# Tuning a nanobody against hisH

The target is imidazole glycerol phosphate synthase subunit hisH from Cyanidium caldarium: MKNIGIINCGMGNLHSVSNAISNIGFNPVIINASKDLVSFACSALVLPGVGSFDLAIDRLEKKNLIEPVKLWIQEDRPFVGICLGLQLLFEGSDEGSKPGLKIFNGYVSQFKHSLVKKVPHMGWNKLYFNRFNTIDNLVPHYFHYDLQPWAYFVHSYYIEPKDCYTFNTTSLTFYGKQKIVSSISYNNILATQFHPEKSGLFGLFILKRFLSSY

The starting nanobody, numbered sequentially along its chain, is: EVQLVESGGGLVQAGGSLRLFCAASGFTFSDHFMAWLRQAPGKRREWVAMINTGGYTDYADSVKDRFTISRDNAKNTVSLQMNSLKPEDTAIYFCATEIFITGNEFWTDYWGQGTQVTVSS

Here is the predicted structure of the unmutated complex.
Amino acid sequence: MKNIGIINCGMGNLHSVSNAISNIGFNPVIINASKDLVSFACSALVLPGVGSFDLAIDRLEKKNLIEPVKLWIQEDRPFVGICLGLQLLFEGSDEGSKPGLKIFNGYVSQFKHSLVKKVPHMGWNKLYFNRFNTIDNLVPHYFHYDLQPWAYFVHSYYIEPKDCYTFNTTSLTFYGKQKIVSSISYNNILATQFHPEKSGLFGLFILKRFLSSY
Amino acid sequence: EVQLVESGGGLVQAGGSLRLFCAASGFTFSDHFMAWLRQAPGKRREWVAMINTGGYTDYADSVKDRFTISRDNAKNTVSLQMNSLKPEDTAIYFCATEIFITGNEFWTDYWGQGTQVTVSS
Repeated sequence: MKNIGIINCGMGNLHSVSNAISNIGFNPVIINASKDLVSFACSALVLPGVGSFDLAIDRLEKKNLIEPVKLWIQEDRPFVGICLGLQLLFEGSDEGSKPGLKIFNGYVSQFKHSLVKKVPHMGWNKLYFNRFNTIDNLVPHYFHYDLQPWAYFVHSYYIEPKDCYTFNTTSLTFYGKQKIVSSISYNNILATQFHPEKSGLFGLFILKRFLSSY
Repeated sequence: EVQLVESGGGLVQAGGSLRLFCAASGFTFSDHFMAWLRQAPGKRREWVAMINTGGYTDYADSVKDRFTISRDNAKNTVSLQMNSLKPEDTAIYFCATEIFITGNEFWTDYWGQGTQVTVSS
């Protein structure tokens, strides 16, 4: 049974993420410091989170996890970002003033009431998948059942990539008039704006397919 | 700066053949799948054919066995060979990439101006 490290940035419901990881056949371990990555011999790393961009960065800094996470990604080791964990991969956010992890070019923007009626975007919404990208194994298997995939969203900010060709946009979602990049991949990175741990069998399937590839 | 420019459209008799071309620029062509879409008068735009970076193809049922998509990564072109044309194939044909699909729906921000194909009976 492989150990999956779940970064504790003091934000979000780690119980839901841990339960999802256990349910798909892996051993979730909580990462509070860089030594935990070594001592648990994690095969993959999950950065979950909801809430404040700046607070998450501050808590990662306090735990000395910023550079170990960047190194993990630079070494092309399996990584999953969930909700805030997707947003932290970018340069920064309109929500705050702290720099993100700067893995990808682009920024995180607040929804505009001219384009959406209600903030936050909360609830189930459908996904439009890029059929021919690096996670085709997820998409072909799902489409065998001829289903329209839905996932659970809860967020007030969304990513605006500066260069959409530095990573694969794996899915889009529409909320009001706003087009949202709802998931991305690049090398061994999978990151979602939705919460796969709260998205039923579909969410568990995506996590299982990604984590089982390593 | 992504540009997709279609050509090769025209008037053709039913049962005839036509070959469409798309010249692509402004991105790393070999890293992206390509597709053809079409829009008949008064109809919604529909996808026609797709080809991924490895050369695997997929087709809409209405054109399967009659149309062939191909790509030339050295020339940054994608083409659509259309055989056994029917009046129902009359449409504006668009070259596209970065297509996202849910059930029977799709979305893309990257498609060209189109080229007209008219099939007369």

Every structure and outcome here comes from computed predictions of the interface, and no affinity has been measured.

## CDR3 positions 98, 104 and 103

What does E98->D do at the start of the binder's CDR3 loop? The change is predicted to be harmless, and the starting design remains the running best. E98 only grazes target N130, and the shorter aspartate grazes target T166 instead, trading one marginal contact for another.

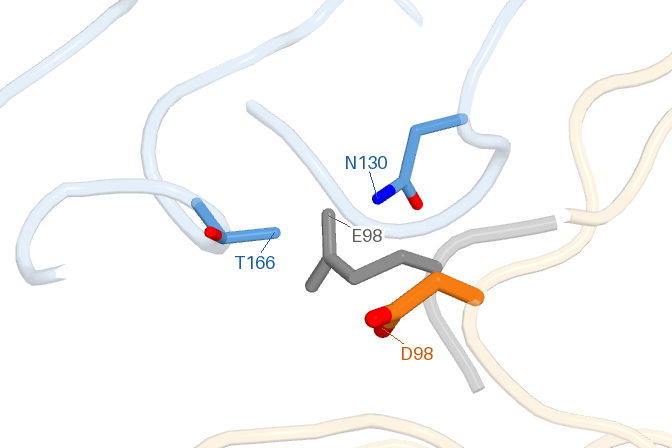
E98->D near target N130 and T166, with the old side chain gray, the new one orange and target residues blue. The close-ups each come from a single predicted structure, whose polar contacts are dashed; only those that persist from model to model count as bonds in the text.

Does N104->S, further along the loop, make a difference? The mutant scores level with the running best and is set aside. Neither small polar side chain keeps a lasting contact with hisH.

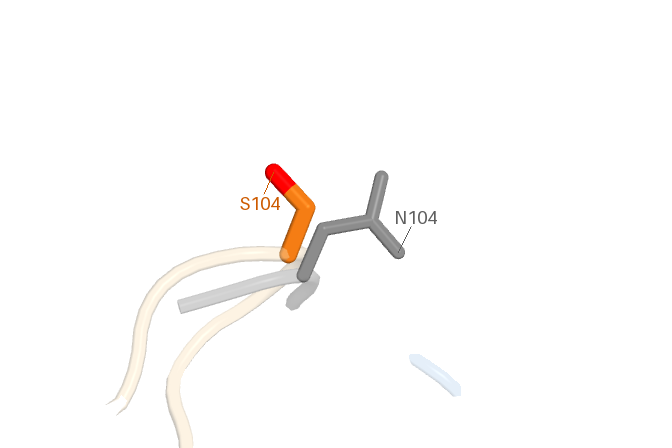
N104->S, with no target residue near enough to draw.

What about a negative charge, with N104->D? Predicted affinity is essentially unchanged, so N104 stays. The aspartate brushes target Y145. Elsewhere, binder Y56 meets target F132, and binder D58 and E98 form hydrogen bonds to target Y145 and T166 respectively, without any net benefit.

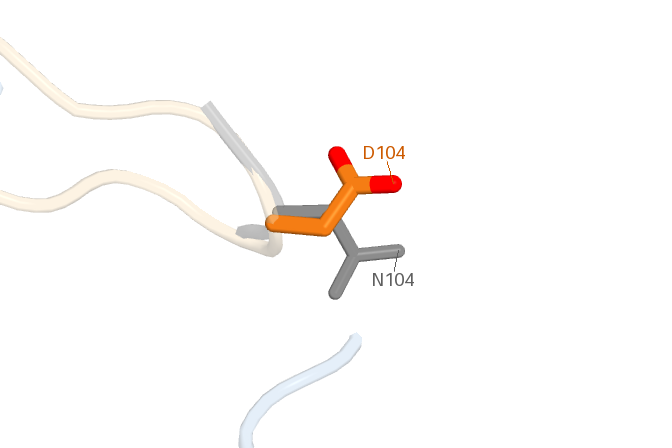
N104->D, shown without target residues.

And a positive charge, with N104->K? This mutant scores slightly above the starting design and becomes the running best. Unlike asparagine, lysine just reaches target Y145 and D146. A loose attraction to the acidic D146 could explain why it helps a little while serine and aspartate do not.

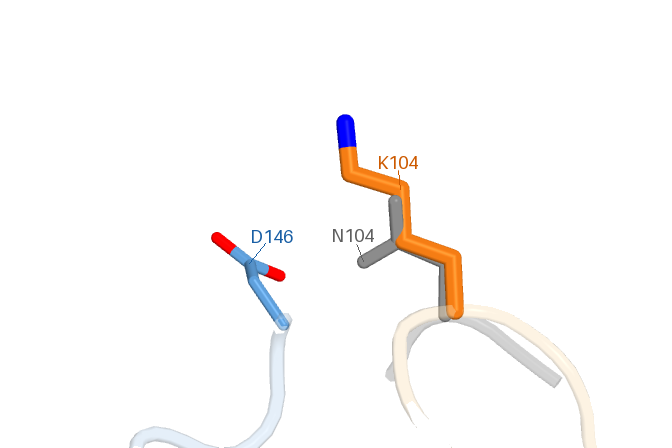
N104->K beside target D146.

How does the neighboring glycine respond to G103->A? The change is predicted to be very harmful and is dropped. G103 makes a backbone-to-backbone hydrogen bond with target L147, whereas the alanine mutant cannot be placed reliably on hisH. The close approach may leave no room for a methyl group, or the loop may need backbone angles that favor glycine.

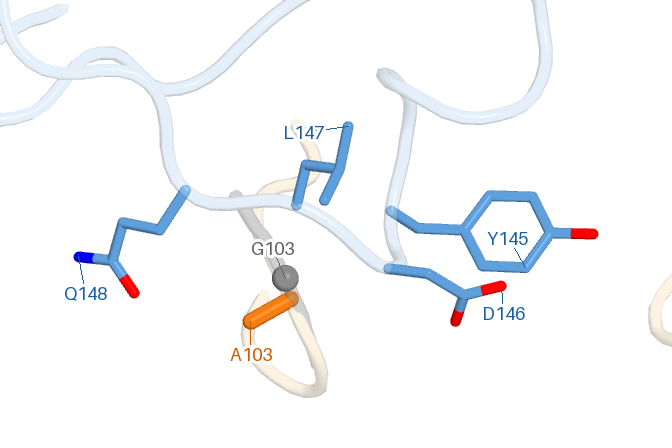
G103->A with target Y145, D146, L147 and Q148.

Does a large aromatic, G103->W, behave differently? It too scores far below the running best, so G103 stays. The backbone pairing with target L147 gives way to an uncertain binding mode. Since small and large replacements both fare badly, the position probably needs glycine itself.

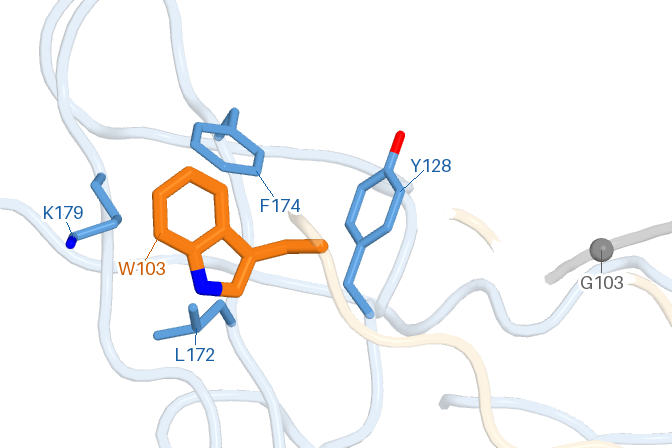
G103->W, with the old binder laid onto the new pose and target Y128, L172, F174 and K179 drawn.

## CDR2 position 56

What happens when Y56->Q replaces a ring with a flexible amide? Predicted affinity is much higher, and this mutant, which also carries K104, becomes the running best. Y56 rests against F132 in a target loop, while glutamine makes only light contact with it. That alone does not explain the gain, though removing a rigid ring may let the surrounding binder residues settle better around F132.

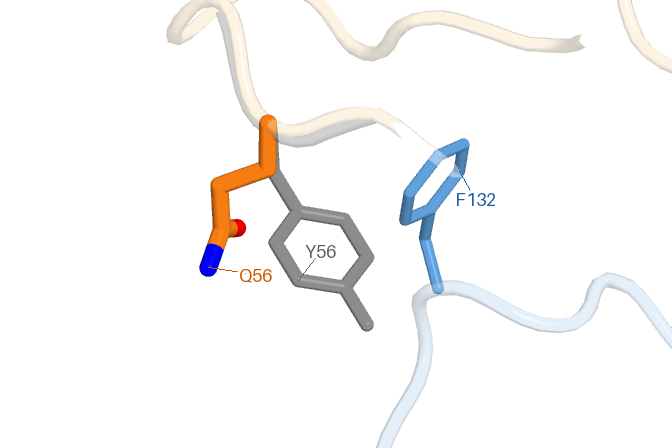
Y56->Q near target F132, with the old binder laid onto the new pose.

How does a ring without tyrosine's hydroxyl fare, in Q56->F? The mutant is expected to be a weaker binder, so Q56 is kept. Phenylalanine restores packing against target F132, and binder H32 and F33 gain contacts with target T166 and N133 respectively. However, binder W47 loses its contact with target R131, and binder D58 parts from F132. Both aromatics score below glutamine, which suggests that the ring itself is the problem.

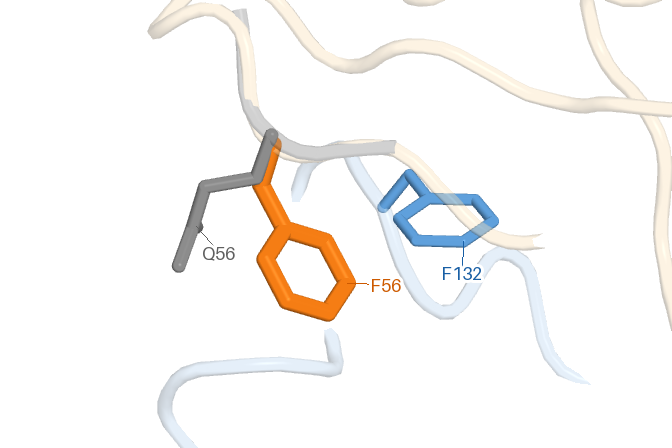
Q56->F near target F132, with the old binder superimposed on the new pose.

## CDR3 position 100

Can an aliphatic side chain stand in for a ring, with F100->L? Predicted affinity is far lower, and the change is discarded. F100 lies against target Y128, F129, N130, T169, S171 and L172, a broad patch made mostly of strand residues. With leucine, no dependable arrangement of the complex emerges. It is hydrophobic but probably lacks the flat surface needed to cover this patch.

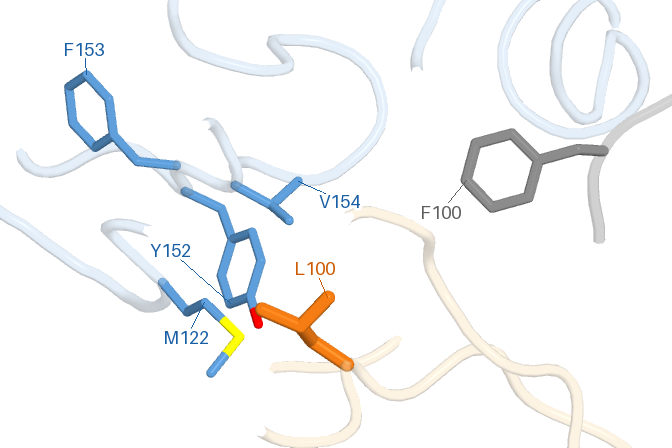
F100->L, with the old binder laid onto the new pose and target M122, Y152, F153 and V154 drawn.

What does adding a hydroxyl through F100->Y do? It is predicted to be harmless but brings no advantage, leaving the running best as it is. Tyrosine covers the same target patch except for S171. Binder T102 gains target Q148, and binder W107 trades target L172 and K179 for Y128. Keeping the ring seems to preserve what matters.

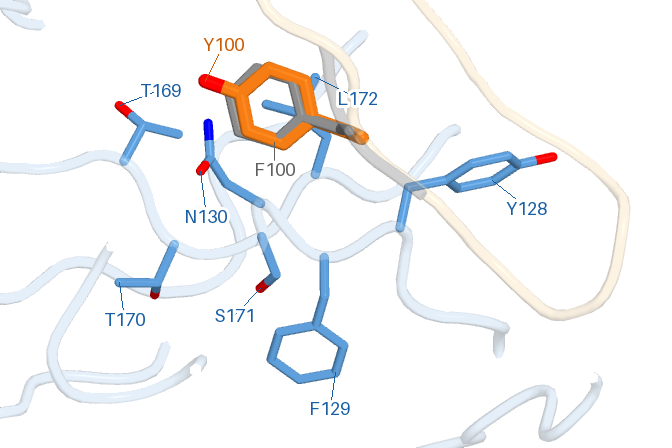
F100->Y among target Y128, F129, N130, T169, T170, S171 and L172.

What about a larger ring system, with F100->W? The change is predicted to be helpful, and W100 joins Q56 and K104 in the running best. Tryptophan touches the same target residues as tyrosine, with the same gain at binder T102 and losses at W107. In addition, binder E98 hydrogen-bonds to target T166, and binder I99 makes a backbone hydrogen bond to target N130. The broader indole may fill the patch better and position the loop for these bonds.

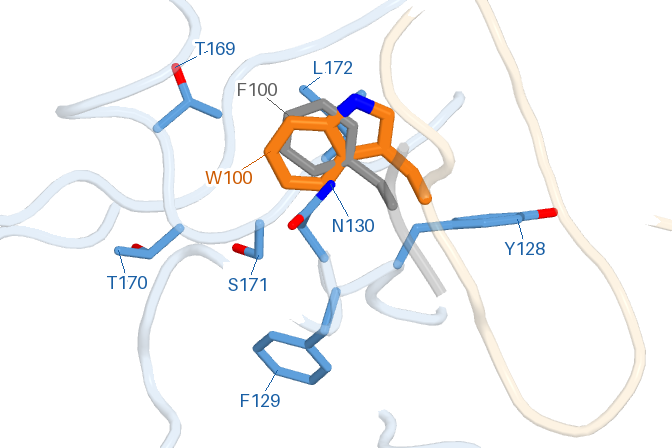
F100->W among target Y128, F129, N130, T169, T170, S171 and L172.

## CDR2 position 50

Does M50->L, a swap between hydrophobic residues, matter? The mutant scores slightly below the running best, so M50 stays. Both side chains sit against target R131 and F132. Binder K104 gains a salt bridge to target D146, but binder F33 loses its packing against target T166, binder E98 its hydrogen bond there, and binder W107 its contact with target Y128. Branched leucine may adapt less easily than methionine, nudging the wider interface.

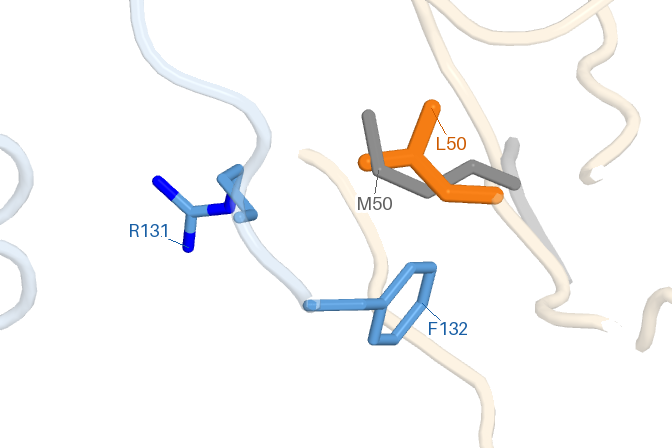
M50->L beside target R131 and F132.

## CDR3 positions 100 and 101

How does glutamine fare in CDR3, with W100->Q? This mutant is expected to be a much weaker binder, and W100 is retained. Tryptophan's packing across the patch around target Y128 and L172 gives way to a pose too uncertain to interpret. Together with the leucine result, this points to a need for an aromatic ring.

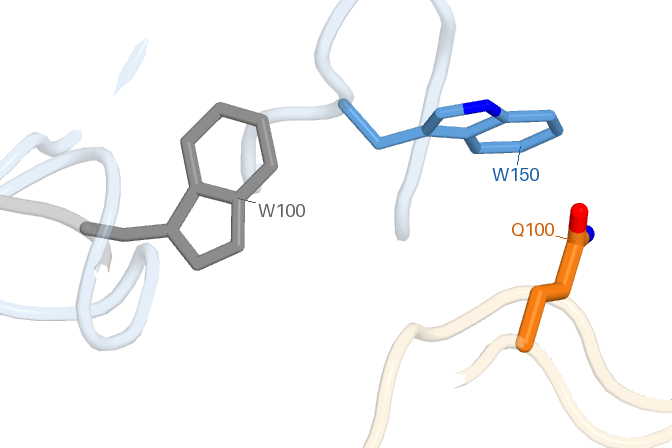
W100->Q near target W150, with the old binder laid onto the new pose.

Does an aromatic suit the next position, with I101->Y? Predicted affinity is lower, so I101 stays. Tyrosine keeps isoleucine's backbone hydrogen bond with target F129 and its packing against R131, and also reaches target F143. Binder W107 regains target L172 and K179, but binder E105 loses its hydrogen bond to target Y128. The extra bulk may shift the loop at a cost that the added packing does not repay.

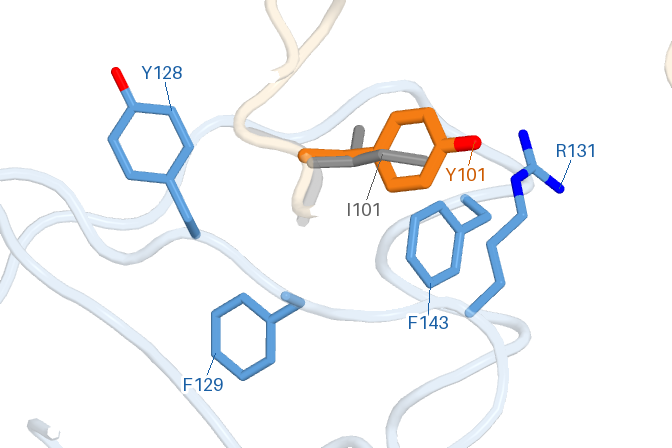
I101->Y with target Y128, F129, R131 and F143.

## The whole interface

The best design overall carries Y56->Q, F100->W and N104->K. It scores far above the start, and its interface is predicted with moderate confidence.

Its sequence is: EVQLVESGGGLVQAGGSLRLFCAASGFTFSDHFMAWLRQAPGKRREWVAMINTGGQTDYADSVKDRFTISRDNAKNTVSLQMNSLKPEDTAIYFCATEIWITGKEFWTDYWGQGTQVTVSS

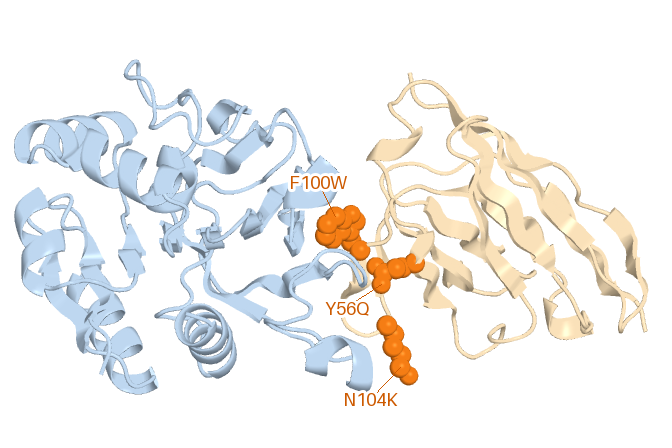
The final complex, with hisH pale blue, the binder pale orange and side chains that differ from the start as orange spheres.

The predictions favor a binder anchored by CDR3. Position 100 wants an aromatic, preferably tryptophan, spread across target Y128, F129, N130, T169 and L172. Binder I101 and G103 pair their backbones with target F129 and L147 respectively, and glycine appears essential at 103. Position 104 is tolerant, with a slight preference for lysine near target D146.

In CDR2, the predictions favor flexible side chains around target R131 and F132: glutamine at 56 and, narrowly, methionine at 50. Salt bridges from binder D58, E105 and D109 to target R131, K126 and K179 respectively appear in both the starting and final models, though no mutant tests them directly.

The changes to avoid are leucine or glutamine at 100, replacing the glycine at 103, and an aromatic ring at 56 or tyrosine at 101, where extra packing comes with lower predicted affinity.